Mutating a helical minibinder against DarP

DarP is a bacterial ribosome maturation protein, here from a gammaproteobacterium. The site is mostly helical and rich in arginine and lysine, with leucine, methionine and phenylalanine side chains and a few acidic residues among them.

Target sequence: MTTDDGDTPVSKSQRKRDALALQALADEMVRLSPVELAGVPLPADLRDGVSSARALRRGAYQRQVRYLGRLLRDIDVAPIRSAVDAHRNTSHADKARLKRLERWRERLMEEGDGAVAELLDEYAHADAQQLRQLLRNARKEQAADRPPRSLRLLFRFLREL

Starting binder, 63 residues: MLTRKQKERIASELGDAYMLGSTALLQAVKKASGGNKKAMEAAEKVVDKARDILFEAQRETLA

Predicted starting complex, target first:
Amino acid sequence: MTTDDGDTPVSKSQRKRDALALQALADEMVRLSPVELAGVPLPADLRDGVSSARALRRGAYQRQVRYLGRLLRDIDVAPIRSAVDAHRNTSHADKARLKRLERWRERLMEEGDGAVAELLDEYAHADAQQLRQLLRNARKEQAADRPPRSLRLLFRFLREL
Amino acid sequence: MLTRKQKERIASELGDAYMLGSTALLQAVKKASGGNKKAMEAAEKVVDKARDILFEAQRETLA
């Protein structure tokens, strides 16, 4: 437990922080899809342990994550952390894209033509005629309390931008 | 055993259901509450949690 100054009386606190960080890394790996996990450079025992954790709940899950954290202590985790961080950044981008889609949906339904103009300014290649038609039809469906067919098509239009 | 294409279709259907359901929820609460700030904040909290559940369900489906 030697640090920069060579001796630290709070080595218990440092070991706890280090252990929790490795447990968090293990938890992040469990959250990856099998394809994403295949790209992480894991020894076979760690890979099997991560895969097994996916089926566990509550206390058994927590015990498995602590075990994986202990295994991670014995190896160079830098390549593992780099691979996991790359996938995490992609997952954050997917969530941000969905939230942006939700905001466009809300604005189009609330503001109408003003929001359309802004969207077309941002996405110059978007089919303006189709967007206006879908929005008009979605509003008619909502006013008539009909099944939201055009609203679903509007959402798919927005997803494809 | 589901194929990869079937898993992707299910995940897409979950996403569509979330978008339609979250829209309907927010609109229903807005109509019922007159846009009351507390009521809309509560509805947004439900949507936020549902979004997290959606991503977890999609991840499990695609695994």
């Amino acid at each position: 437990m030697t640090t920069d100054d060579g001796d630290t009386p709070v080595s218990k606190s440092q070991r706890k922080r280090d252990a929790l960080a490795l447990q968090a890394l293990a938890d992040e790996m469990v959250r990856l899809s099998p394809v994403e996990l295949a790209g992480v450079p894991l020894p076979a025992d760690l890979r099997d342990g991560v895969s097994s954790a996916r089926a566990l709940r509550r206390g058994a899950y927590q015990r498995q994550v602590r075990y994986l954290g202990r295994l991670l202590r014995d190896i160079d985790v830098a390549p593992i952390r780099s691979a996991v961080d790359a996938h995490r950044n992609t997952s954050h981008a997917d969530k941000a894209r969905l939230k942006r889609l939700e905001r466009w949906r809300e604005r189009l339904m609330e503001e109408g033509d003003g929001a359309v103009a802004e969207l077309l300014d941002e996405y110059a290649h978007a089919d303006a005629q189709q967007l206006r038609q879908l929005l008009r039809n979605a509003r008619k469906e909502q006013a008539a309390d009909r099944p939201p067919r055009s609203l679903r098509l509007l959402f798919r239009f927005l997803r494809e931008l | 055993m589901l194929t990869r294409k079937q898993k992707e279709r299910i995940a897409s259907e979950l996403g569509d259901a979330y978008m339609l359901g979250s829209t309907a929820l927010l609109q229903a609460v807005k109509k019922a509450s007159g846009g009351n700030k507390k009521a809309m904040e509560a509805a947004e909290k439900v949507v936020d949690k549902a979004r997290d559940i959606l991503f977890e369900a999609q991840r499990e489906t695609l695994a």

The binder's first helix lay against the target's Glu102, Arg105 and the stretch from Pro148 to Arg159, while its second helix covered Lys95 to Lys99. Each trial mutated the best design so far, the incumbent, and was compared with it. All structures and changes in binding described here were predicted, not measured.

Trial 1. The binder received phenylalanine in place of both Tyr18 and Met19. Tyr18 had rested against and hydrogen-bonded to the target's Glu102, while Met19 lay among the target's Leu101, Glu102, Arg105 and Phe155. The pair underperformed badly in silico and was dropped. The model could not place the binder reliably, so there were no new contacts to read. A lost hydroxyl or a rigid ring replacing flexible methionine could each have been responsible.

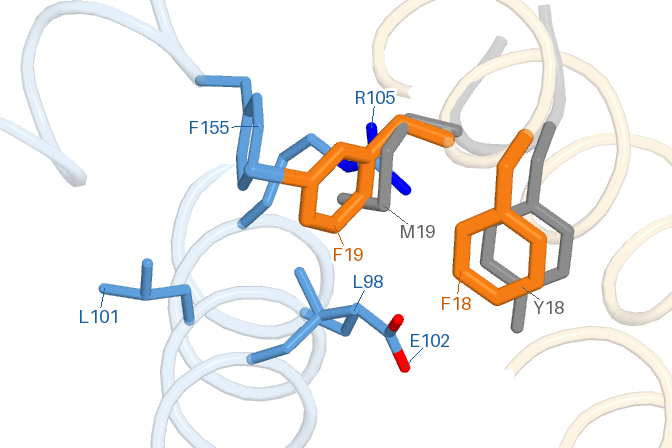
Phenylalanine in place of Tyr18 and Met19 near target Leu101, Glu102, Arg105 and Phe155, with old side chains gray, new ones orange and target residues blue. Dashes in these pictures mark polar contacts in a single prediction; a bond that most other predictions lack is treated as absent in the text.

Trial 2. Leucine went in place of Phe55, a second-helix residue that leaned on the target's Lys95 and Leu98. The predicted effect was strongly positive, and this design became the incumbent. Leucine touched the same residues, so the contacts do not explain the gain. Possibly a smaller aliphatic side chain let the helix settle more comfortably.

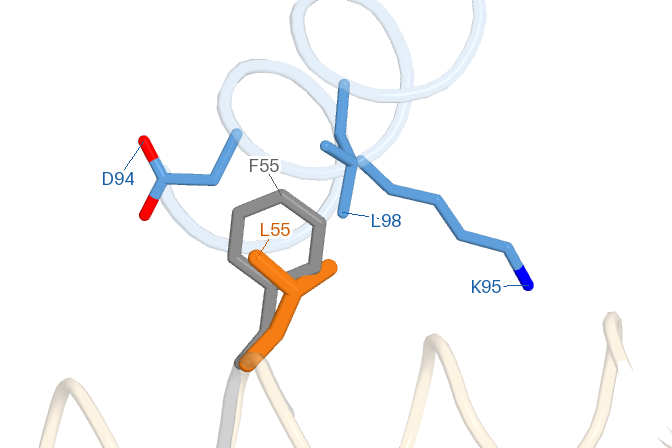
Leucine in place of Phe55 by target Asp94, Lys95 and Leu98, with the old binder laid onto the new pose.

Trial 3. Alanine was tried in place of the binder's Leu20, which sat against the target's Pro148, Leu151, Arg152 and Phe155. By the model, this variant was far less likely to bind, and leucine stayed. Alanine made no lasting contact, and although new contacts appeared elsewhere, the binder's Glu13 and Asp16 lost salt bridges to target Arg152 and Arg159, respectively. A methyl group was probably too small to cover this largely nonpolar patch.

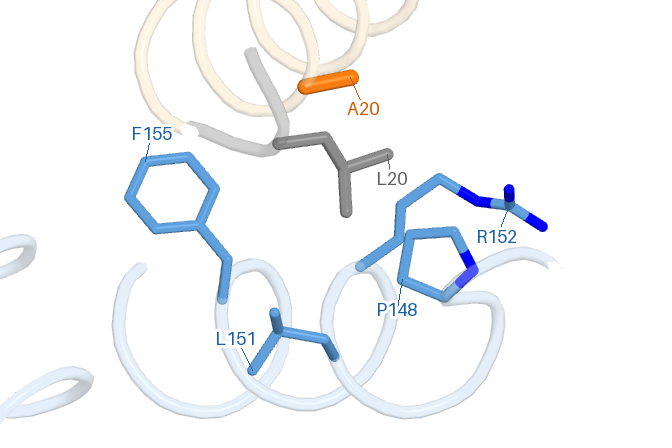
Alanine in place of Leu20, with target Pro148, Leu151, Arg152 and Phe155.

Trial 4. The first helix took glutamate in place of Gly15 and tyrosine in place of Thr23. Gly15 had only grazed the target's Arg159, and Thr23 had hydrogen-bonded to its Arg105. This design outperformed the incumbent in silico and replaced it. Glu15 formed salt bridges with target Arg97 and Arg159 and touched Leu98. Tyr23 spread across target Arg105, Met109, Gln142, Leu151 and Phe155, hydrogen-bonding to Gln142. Charge pairing and extra buried surface are both plausible reasons, but neither mutation was tested alone.

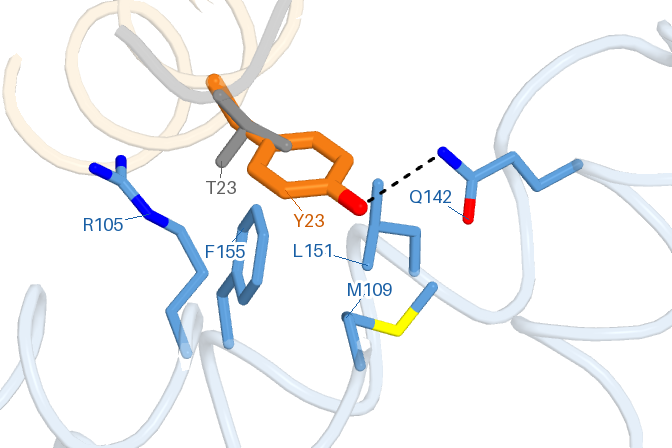
Tyrosine in place of Thr23, with target Arg105, Met109, Gln142, Leu151 and Phe155.

Trial 5. Threonine was put in place of the binder's Ser22, a hydrogen-bond partner of the target's Arg105. Predicted binding was about the same, so serine remained. Threonine made the same bond, suggesting that either small hydroxyl side chain could serve.

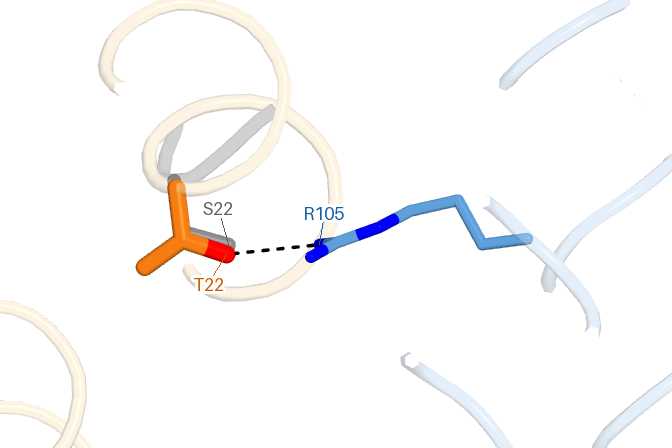
Threonine in place of Ser22, beside target Arg105.

Trial 6. The mutation was valine in place of Tyr18, whose ring in the incumbent lay against the target's Leu98 and Glu102, with a hydrogen bond to the latter. It was predicted to destabilize the complex and was not kept. Valine had no consistent contact with DarP, and the binder's Met19 and Ser22 each lost an interaction with target Arg105. The short, branched side chain probably could not span the gap that the ring had filled.

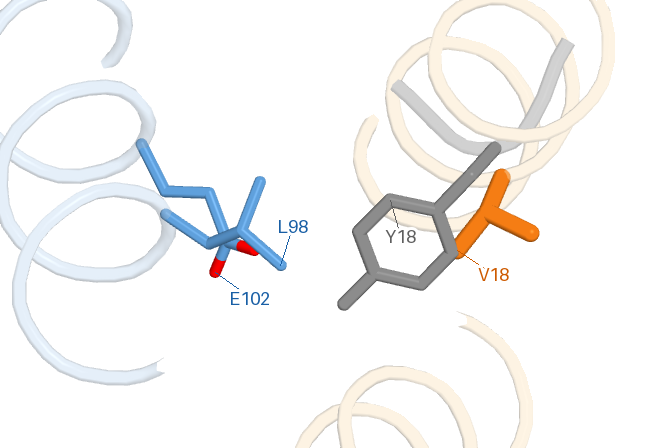
Valine in place of Tyr18, with target Leu98 and Glu102.

Trial 7. Glutamate went in place of the binder's Asp16, which formed salt bridges with the target's Arg156 and Arg159. The predicted effect was neutral, and the incumbent stood. Glu16 paired only with Arg156, and the binder's Glu13 lost its own bridge to that arginine. The exact arrangement of these charge pairs apparently mattered little.

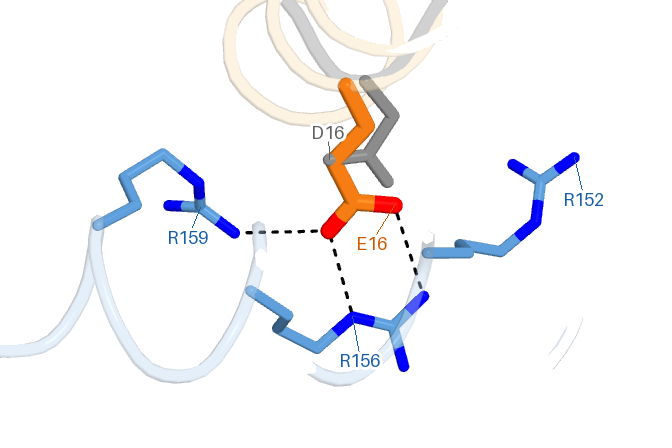
Glutamate in place of Asp16, near target Arg152, Arg156 and Arg159.

Trial 8. Phenylalanine in place of Tyr18 was now tried alone, removing the hydroxyl that bonded to the target's Glu102. The variant ran level with the incumbent in silico and was not adopted. The ring still lay against target Leu98 and Glu102. Together with the valine result, this suggested that the ring mattered more than the hydrogen bond. It also cast suspicion on Phe19 in trial 1, although that trial used an earlier background.

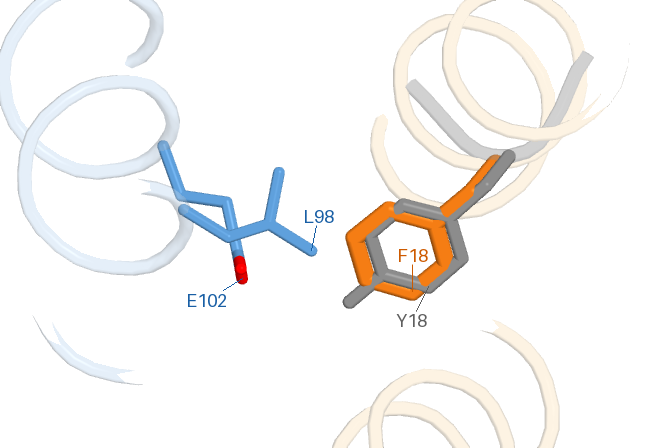
Phenylalanine in place of Tyr18, with target Leu98 and Glu102.

Trial 9. The second helix received glutamate in place of Asp52, the salt-bridge partner of the target's Lys95. The model found binding about as likely as before, and aspartate stayed. The bridge survived, presumably because a flexible lysine can meet an acid of either length.

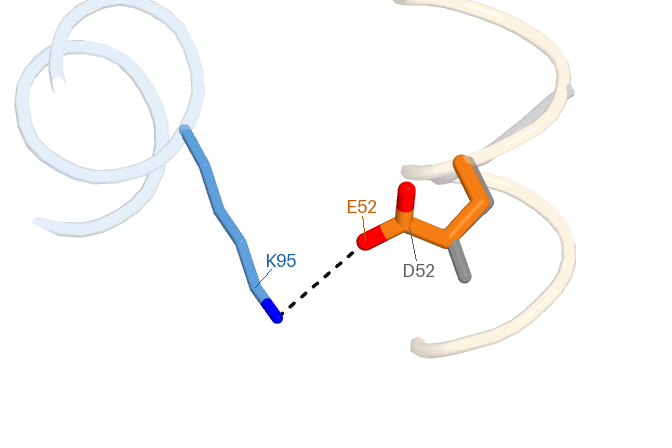
Glutamate in place of Asp52, beside target Lys95.

Trial 10. This trial combined tyrosine in place of Glu15 with histidine in place of Arg51. Glu15 had bridged the target's Arg97 and Arg159. Arg51 had stretched along target Lys95, Leu98 and Lys99, close to the last one's like charge, and paired with Glu102. The predicted effect was strongly negative, and both mutations were discarded. No dependable binding geometry emerged. Each helix had given up a charged residue involved in salt bridges, a plausible cause, but the blame could not be divided.

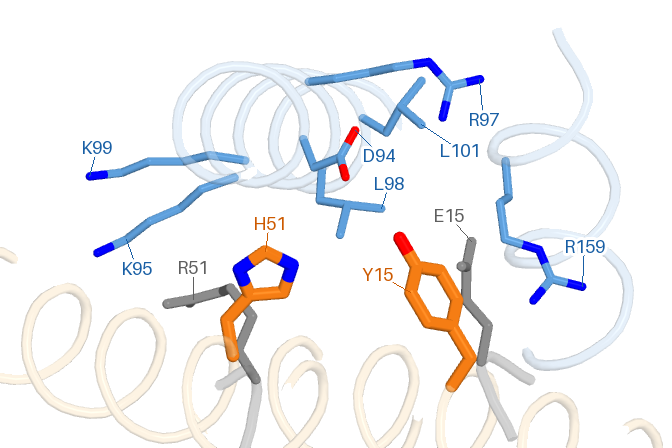
Tyrosine in place of Glu15 and histidine in place of Arg51, with target residues including Arg97, Leu98, Lys99 and Arg159.

Trial 11. Arginine in place of Glu13 reversed the charge of a binder residue that paired with the target's Arg156. Predicted binding hardly moved, and the incumbent was retained. Arg13 now sat near Arg156, positive against positive. That this was tolerated suggests a peripheral position, where long side chains can turn toward water.

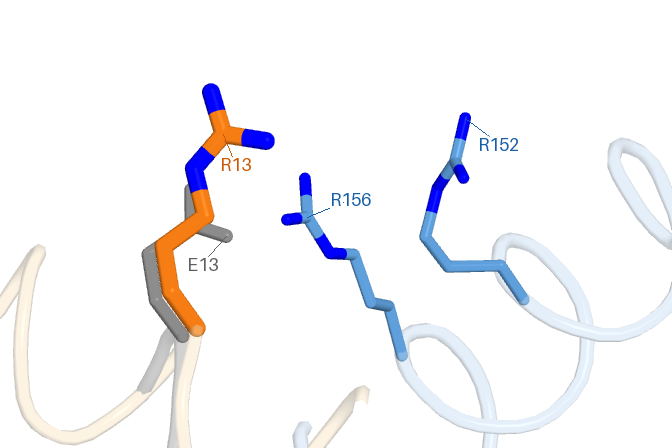
Arginine in place of Glu13, near target Arg152 and Arg156.

Trial 12. Methionine was tried in place of the binder's Glu56, which touched Ser33 in a target loop. It neither outperformed nor underperformed in silico, and was left out. Methionine kept the contact, so this spot seemed to need no charge and to offer no reward for a nonpolar side chain.

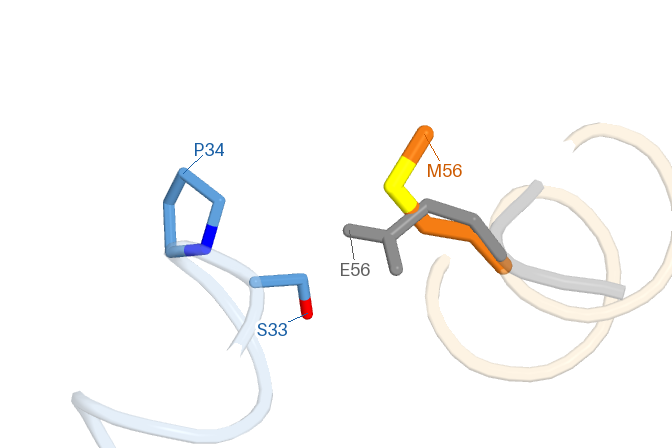
Methionine in place of Glu56, by target Ser33 and Pro34.

Trial 13. At the same position facing the target's Ser33, threonine went in place of Glu56. The predicted effect was negligible, and glutamate stayed. The shorter threonine no longer reached DarP consistently, implying that the contact itself contributed little.

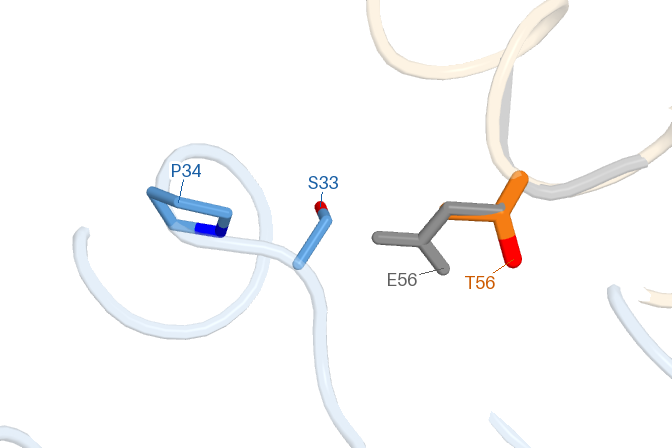
Threonine in place of Glu56, by target Ser33 and Pro34.

Trial 14. The binder took tyrosine in place of Leu20, on the patch formed by the target's Pro148, Leu151, Arg152 and Phe155. By the model it was no more or less likely to bind, so leucine was kept. Tyrosine covered the same residues. Given the alanine result, the patch seemed to need enough bulk to cover it, whether aliphatic or aromatic.

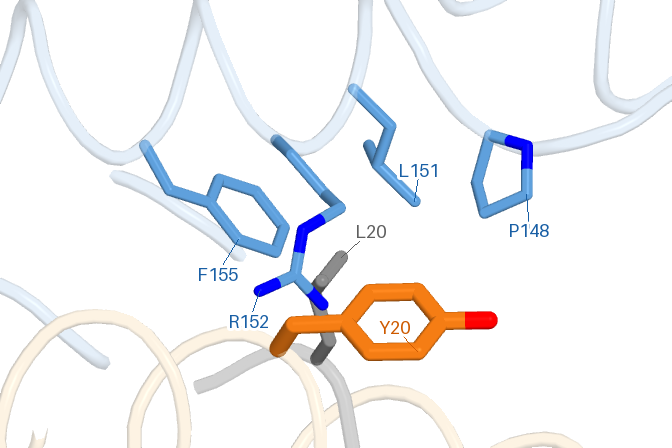
Tyrosine in place of Leu20, with target Pro148, Leu151, Arg152 and Phe155.

Trial 15. Serine in place of Glu13 was paired with glutamate in place of Arg51. The old residues had formed salt bridges with the target's Arg156 and Glu102, respectively. The variant underperformed by a wide margin in silico and was rejected. Its position on DarP could not be modelled with any certainty. Since position 13 had tolerated charge reversal, Glu51 was the likelier cause, though it was not isolated. Like histidine earlier, it lacked arginine's reach and positive charge, and it might also have repelled Glu102.

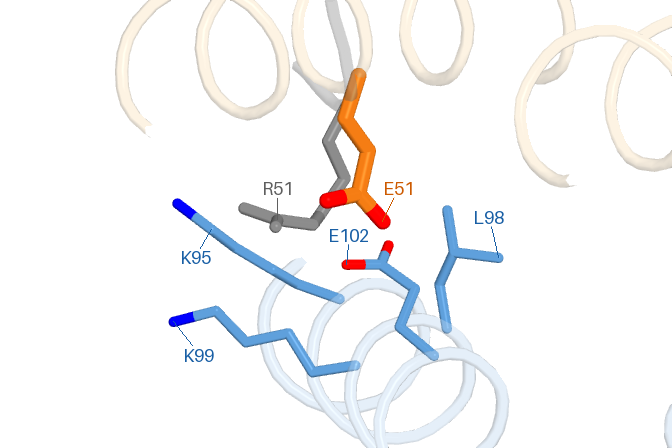
Glutamate in place of Arg51 near target Lys95, Leu98, Lys99 and Glu102, with the variant laid onto the earlier design's pose.

Trial 16. The mutations were methionine in place of Tyr23 and phenylalanine in place of Ala63. Tyr23 had covered the target's Arg105, Met109, Gln142, Leu151 and Phe155, while Ala63, at the binder's tip, touched target Val35. Predicted binding was essentially unchanged, and neither was carried forward. Met23 held on to Arg105, Met109 and Leu151, and Phe63 still met Val35. Tyrosine's hydrogen bond to Gln142 therefore looked dispensable, unless one mutation had offset the other.

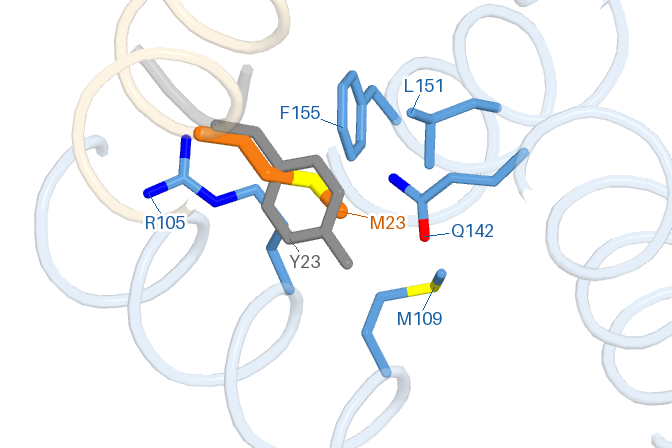
Methionine in place of Tyr23, with target Arg105, Met109, Gln142, Leu151 and Phe155.

Trial 17. Phenylalanine in place of Tyr18 was combined with tryptophan in place of Met19. Tyr18 had contacted the target's Leu98 and Glu102, and Met19 its Leu101, Glu102, Arg105 and Phe155. The model predicted a less stable complex, so the incumbent held. Trp19 kept methionine's partners and also reached target Leu98, Leu158 and Arg159. However, Phe18 lost touch with Leu98, and the binder's Glu15 lost target Arg97 and Leu98. Because Phe18 alone had been neutral, tryptophan was probably responsible, its bulk displacing useful neighbors.

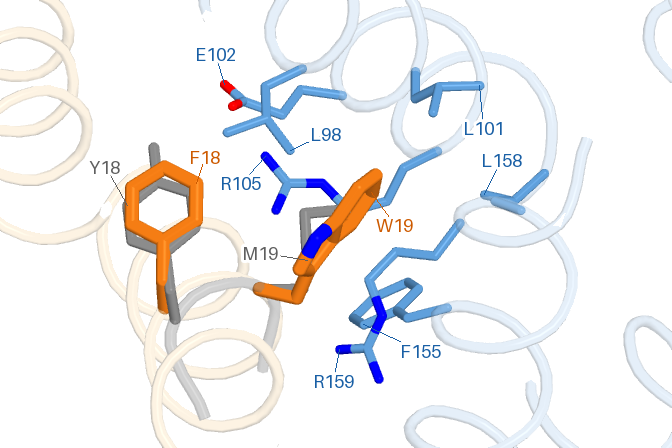
Phenylalanine in place of Tyr18 and tryptophan in place of Met19, with target residues including Leu98, Leu101, Glu102, Arg105 and Phe155.

The best design overall was the one from trial 4, with leucine in place of Phe55, glutamate in place of Gly15 and tyrosine in place of Thr23. It far outperformed the starting binder in silico, and its interface was modelled with confidence.

Final sequence: MLTRKQKERIASELEDAYMLGSYALLQAVKKASGGNKKAMEAAEKVVDKARDILLEAQRETLA

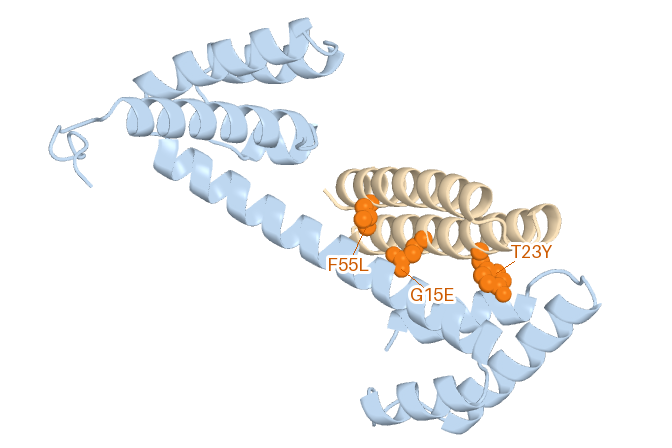
The whole final complex, with the target pale blue, the binder pale orange and the side chains that differ from the start as orange spheres.

The predictions favored an interface carried by binder positions 18 to 20 on the first helix and 55 on the second. They preferred an aromatic ring at 18 against DarP's Leu98 and Glu102, methionine at 19 beside its Leu101 and Phe155, and leucine or tyrosine at 20 on the patch around its Leu151. At 55, leucine suited the target's Lys95 and Leu98 far better than phenylalanine.

On evidence from paired mutations only, they also favored glutamate at 15 between target Arg97 and Arg159, a large, mostly nonpolar residue at 23, and arginine at 51 reaching target Glu102. Binder positions 13 and 56 were permissive, and 16, 22 and 52 accepted conservative swaps.

The changes predicted to hurt were small side chains at 18 or 20 and, less certainly, aromatic rings at 19 or the loss of Arg51. Although this face of DarP is largely basic, the predictions favored matching each charge to its local partner and fitting each nonpolar side chain to the space available.